User: A phenylalanine sits in a loop within a mostly helical site on a Mesorhizobium transposase. How does this nanobody meet that site?

Target: MPRNHVERLEEFREILVATRREGVRNVHHTRDAMRASGFQIGDGDGSSYGAKLKELQEEIEAVDRALEDEKRLALALERAAQPRRPIKPRIVKGT

Starting nanobody: DVQLVESGGGLVQPGGSLRLSCAASESLFRVFVMAWYRQGPGEQRELVAVIFGGGTPNYADSVKGRFTISRDNAKNMVYLLMSNLRPEDTAVYYCNRSPNGPWGQGTQVTVSS

Predicted structure:
């Protein structure tokens, strides 16, 4: 079955969050390897990573806003498609 | 999951130059620190150069001034420009974002007269 818009955005959000988590692990593992290999670790490499992390976090927040919008749209469409609640019929006896 | 393909190796004389390429298939490549490693005959794999997502490089002392790492985030590419090559630079070179693998086939660089 094709996935709806909310499900697609939720899946994309999961990819972004998983990427953020892997990026943080990647930086720490790489810095550990640099230390073990005698590399000089400068402050600029942390700043370079921080800028890219900020960009990714802004994308996650944009997806969250899109999710809220799609959920509102889906609910509005669902309400518009529901039949009106029947008014309890006044039952006329003997007809 | 991530596929990294190294290329550009070859046979070169001492003092020569090569440019290695690493093609990544990963979306959001820009957030990862990328690195070149090498493994010479009978040696342990060693870290050669790293490049952070914003382009900040770092190098092993043995290659400083001779090697230049760079990246193109729009093309998902990492490069290693190797100049003034020496016989001790002979190795299989690997591109990776993790010191623990997994490792691809790498690209062979042989520096010999």

Model: All structures and binding effects here are computed, not measured. Numbering runs sequentially along each chain, without an antibody scheme. That phenylalanine, target F39, touches the binder's framework and CDR2. CDR1 lies against the target's helices, and binder R97 in CDR3 forms a salt bridge with target E22.

User: Is T to H at position 56, in CDR2, likely to harm binding?

Model: No, it is predicted to help. Threonine only rests against target D45. Histidine hydrogen-bonds to that carboxylate and touches target G44, while its backbone bonds to target S48. These polar links plausibly steady the loop, and the variant becomes the running best.

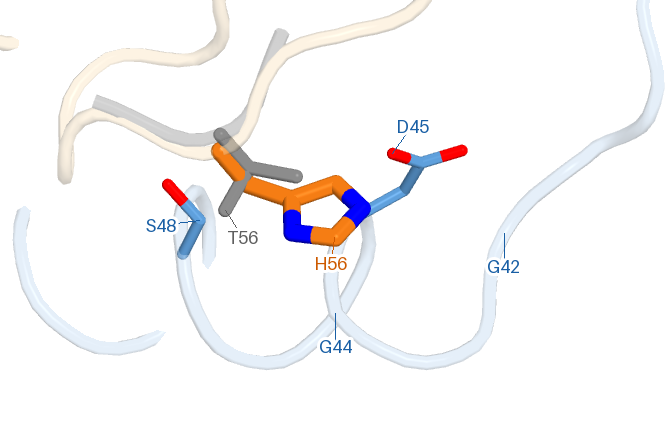
T to H at position 56 near target G44, D45 and S48, with the old side chain gray, the new one orange and the target blue. Here and below, any dashes link polar atoms that lie close in one sampled model; a bond that most other predictions lack is treated as absent in the text.

User: Rate these together for affinity: R to Y at position 30, F to H at 32 and V to L at 50.

Model: Strongly negative, by prediction. Binder R30 pairs with target E55 and E59, binder F32 lies on target T19, E22, G23 and N26, and binder V50 covers target T30, M34 and F39. The variant has no reliable modelled placement, so no single replacement can be blamed.

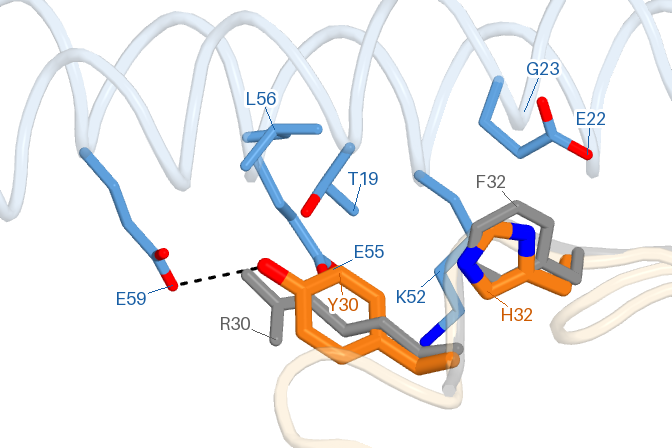
R to Y at position 30 and F to H at 32, near target T19, E22, E55 and E59.

User: Claim: R to Y at position 30 with V to I at 31, both in CDR1, beats the running best. Agree?

Model: Agree, it is predicted to bind better. Tyrosine gives up the salt bridges but lies along target K52, E55 and L56 and hydrogen-bonds to E59. Isoleucine keeps valine's contacts with target K52 and L56 and adds L53. Broader nonpolar contact may explain the gain, and both carry forward. The previous setback therefore probably involves position 32 or 50.

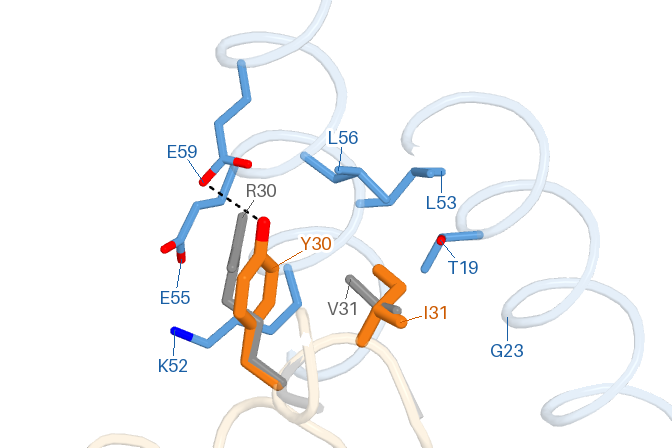
R to Y at position 30 and V to I at 31, near target K52, L53, L56 and E59.

User: Which way do L to Y at position 28, F to Y at 52 and S to N at 98 push binding?

Model: Upward, in the prediction. Binder Y28 keeps leucine's contacts with target L16, T19 and L56, and takes over the E59 hydrogen bond from binder Y30. Binder Y52 stays on target D45, trades M34 for Y49 and hydrogen-bonds to target R31. Position 98 has no lasting contact either way. Rings with polar tips seem to suit these mixed surfaces, though the credit cannot be divided. All three join the running best.

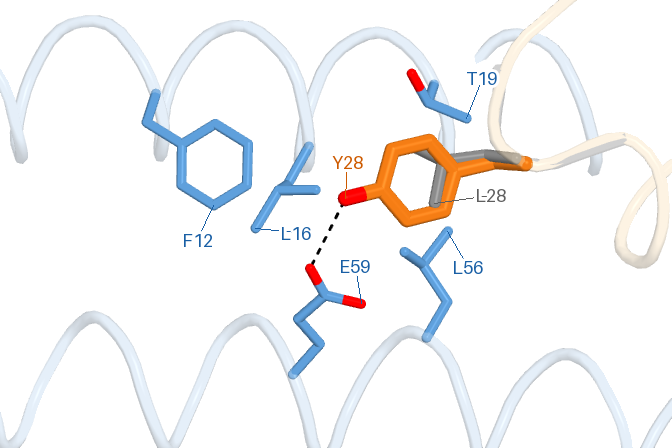
L to Y at position 28, near target L16, T19, L56 and E59.

User: Are Y to A at position 52 and N to T at 58 likely to be harmful?

Model: Yes, harm is expected. Alanine loses tyrosine's contacts and merely grazes target S48. Threonine stays on target M34 and F39 but lacks asparagine's hydrogen bond to the Q40 backbone. Either loss could matter.

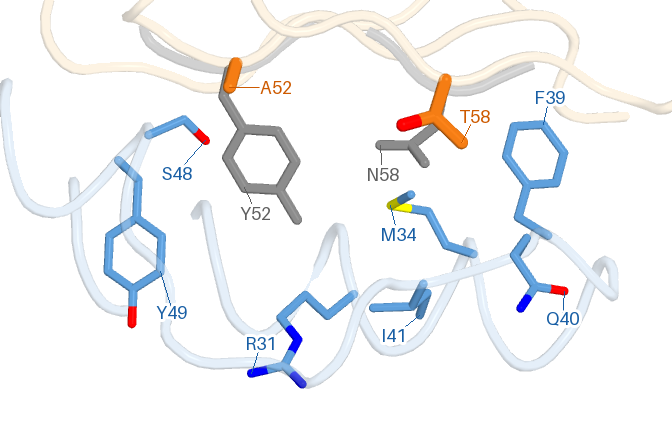
Y to A at position 52 and N to T at 58, near target R31, F39, Q40 and Y49.

User: Rate H to S at position 56.

Model: Null, most likely. Serine leaves target G44 and D45, but keeps the backbone bond to target S48 and adds another, while binder N58 picks up D45. The exchanges may cancel out. The running best keeps histidine.

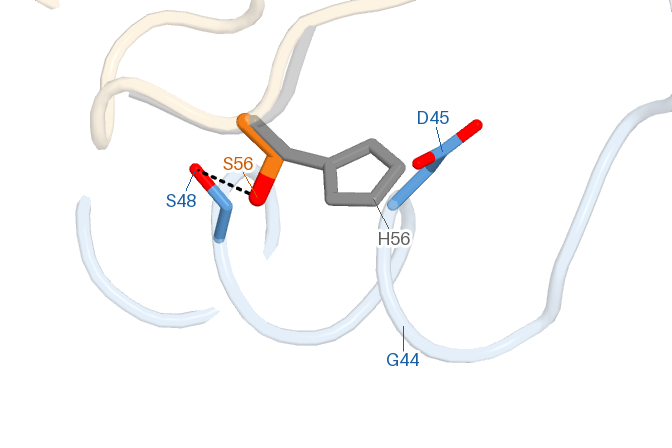
H to S at position 56, near target G44, D45 and S48.

User: Claim: Y to R at position 30 with H to F at 56 is an improvement. Agree?

Model: Disagree; predicted binding is worse. Arginine regains the salt bridges to target E55 and E59 but loses tyrosine's packing. Phenylalanine touches target G44 and D45 without histidine's hydrogen bonds to D45 and S48, so it may be a poor match for this polar patch.

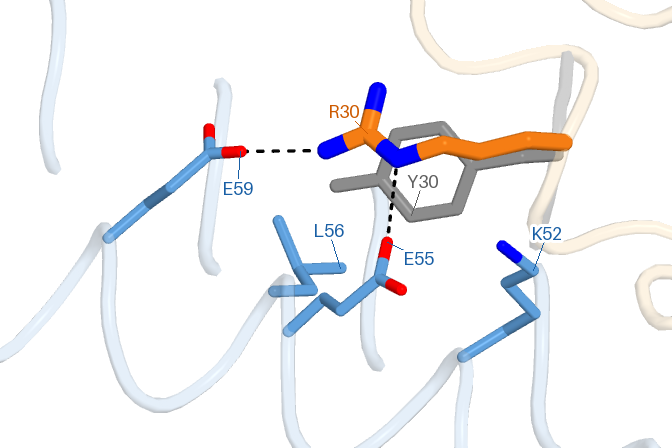
Y to R at position 30, near target K52, E55, L56 and E59.

User: Where do Y to H at position 28, V to A at 33 and V to I at 50 take binding?

Model: Downward, as modelled. Histidine still bonds to target E59 but no longer reaches L16. Alanine keeps the backbone bond to target N26 but loses V27. Isoleucine covers target T30 and M34 as valine does. Thinner packing is a plausible cause, although binder Y52 also loses its bond to target R31.

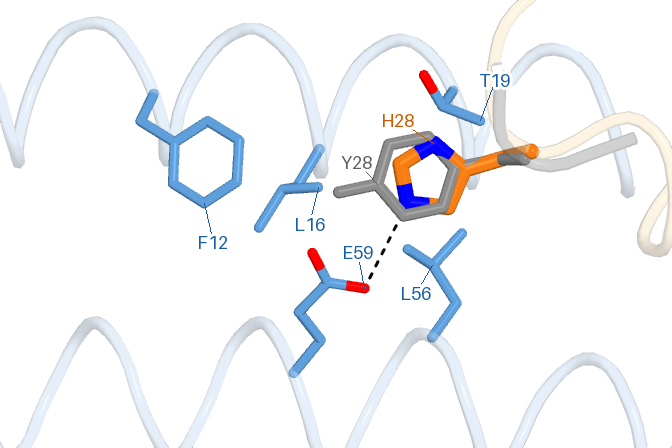
Y to H at position 28, near target L16, T19, L56 and E59.

User: Is Y to R at position 52 likely to hurt?

Model: Yes, it is predicted to. Tyrosine's bond to target R31 and its packing on D45 and Y49 give way to glancing contacts, and binder G54 loses its bonds to target S48. This lone replacement suggests that a flexible cation cannot stand in for the ring, even with target D45 nearby.

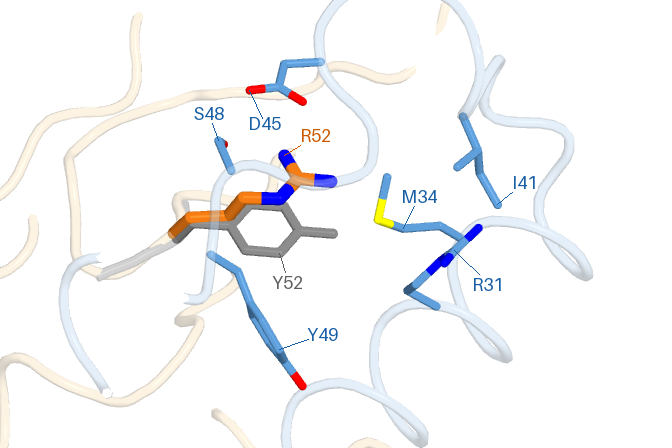
Y to R at position 52, near target R31, D45 and Y49.

User: Rate Y to W at position 30 with Y to I at 52.

Model: Negative, most likely. Tryptophan keeps target K52 and E55 but misses L56, despite its size. Isoleucine touches only target Y49 and has no hydroxyl to offer R31. Shape and polarity seem to matter beyond hydrophobicity.

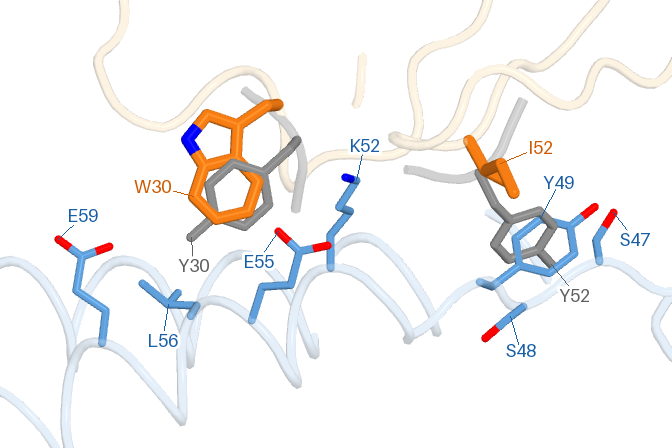
Y to W at position 30 and Y to I at 52, near target Y49, K52, E55 and L56.

User: Claim: Y to W at position 28 with G to F at 55 binds better. Agree?

Model: Disagree; it is predicted to bind far worse. Tryptophan keeps the bond to target E59 and trades L56 for F12 and I15. Phenylalanine makes no stable contact, whereas glycine's backbone bonds to target S48, and binder G54 loses an S48 bond too. Glycine may permit a turn that bulkier residues strain, but its role is not isolated.

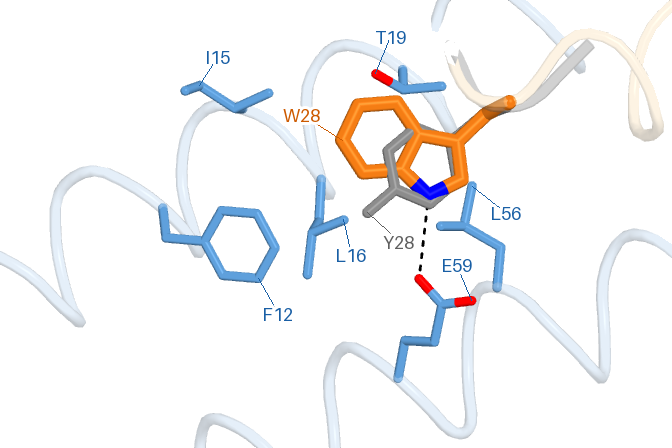
Y to W at position 28, near target F12, I15, L16 and E59.

User: In which direction do Y to S at position 30 and G to M at 54 move binding?

Model: Downward, by prediction. Of tyrosine's partners, serine retains only target K52. Methionine touches target S48, A51 and K52 but forfeits glycine's backbone bonds to S48. Binder I31 also slips off target G23, L53 and L56, suggesting a wider shift.

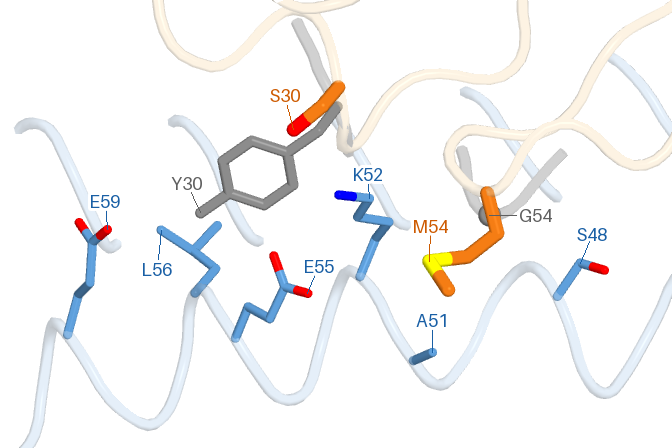
Y to S at position 30 and G to M at 54, near target S48, A51, K52 and L56.

User: Would Y to I at position 28, Y to R at 30 and H to S at 56 be harmful?

Model: Yes, probably. Isoleucine keeps only target T19, arginine trades packing on target E55 and L56 for salt bridges, and serine keeps just the backbone bond to target S48. Since serine alone looks neutral, the lost tyrosines are the likelier cause.

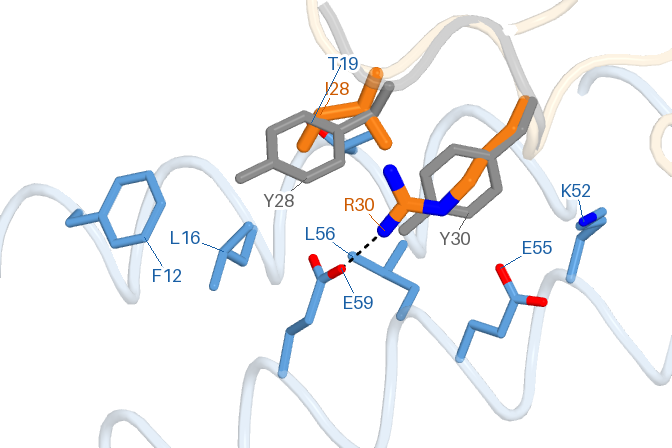
Y to I at position 28 and Y to R at 30, near target T19, E55, L56 and E59.

User: Rate G to E at position 53.

Model: Negative, in the model. Glycine only brushes target S48 and K52, while glutamate packs on both and hydrogen-bonds to S47 and S48. Yet binder I31 loses target G23, L53 and L56, so the new bonds may come at the cost of nonpolar packing.

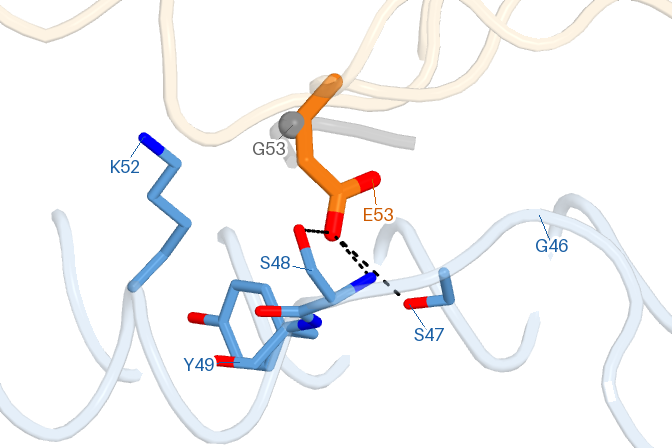
G to E at position 53, near target S47, S48 and K52.

User: Claim: Y to R at position 28 with Y to D at 59 outdoes the running best. Agree?

Model: Disagree; weaker binding is expected. Arginine forms a salt bridge with target E59 and reaches F12, but leaves L56. Binder position 59 hardly touches target F39 in either form, and binder R97 loses packing on target E22. The contacts do not clearly explain the decline.

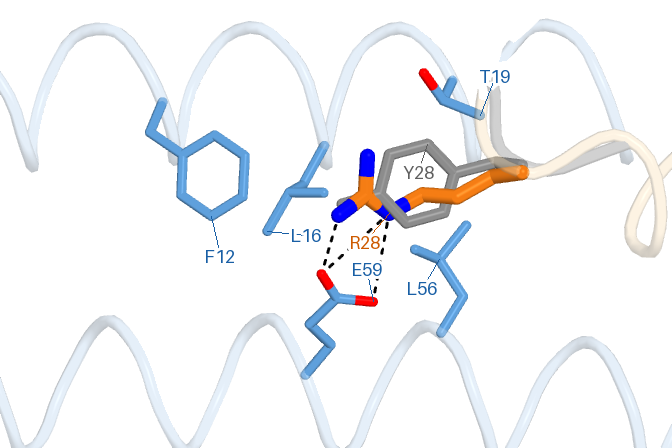
Y to R at position 28, near target F12, L16, L56 and E59.

User: Which way do I to H at position 31 and Y to K at 52 push binding?

Model: Sharply downward, as predicted. Histidine keeps target K52 and L56 but loses G23 and L53. Lysine abandons target R31, D45 and Y49 for a bond to the G44 backbone. Disturbing both loops at once may explain the size of the drop.

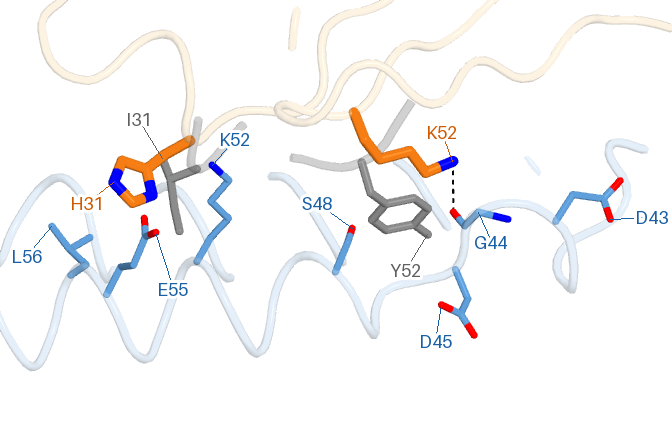
I to H at position 31 and Y to K at 52, near target G44, D45, K52 and L56.

User: Which design is best overall, and what does this target want?

Model: The best carries Y28, Y30, I31, Y52, H56 and N98. It has a confidently modelled interface and is predicted to bind far better than the start.

Final nanobody: DVQLVESGGGLVQPGGSLRLSCAASESYFYIFVMAWYRQGPGEQRELVAVIYGGGHPNYADSVKGRFTISRDNAKNMVYLLMSNLRPEDTAVYYCNRNPNGPWGQGTQVTVSS

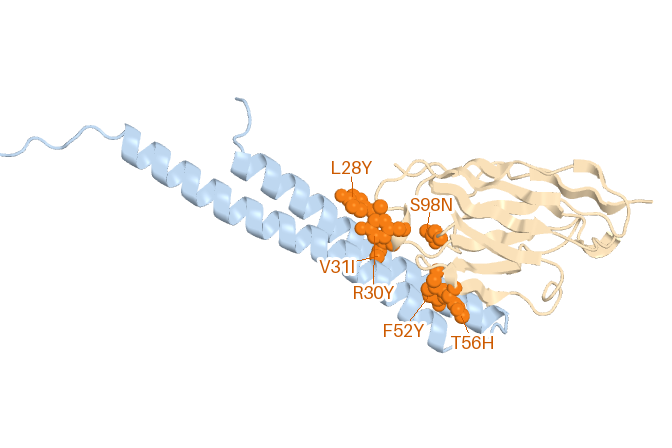
The whole final complex, with the target pale blue, the binder pale orange and side chains that differ from the start as orange spheres.

In CDR1, the predictions favor tyrosines at 28 and 30 and isoleucine at 31, covering the surface around target L56, with a hydrogen bond to target E59. In CDR2, they favor tyrosine at 52 to span target R31, D45 and Y49, glycines at 53 to 55 beside target S48, and histidine or serine at 56. Binder F32, V33, L47, V50, N58, R97 and P99 supply further packing and polar links, though none is varied alone.

The predictions discourage trading the tyrosines for charged or smaller residues, enlarging the glycines, or gaining polar bonds at the expense of binder I31's packing. Much of that evidence comes from combined replacements, with the cleanest cases at binder positions 52 and 53.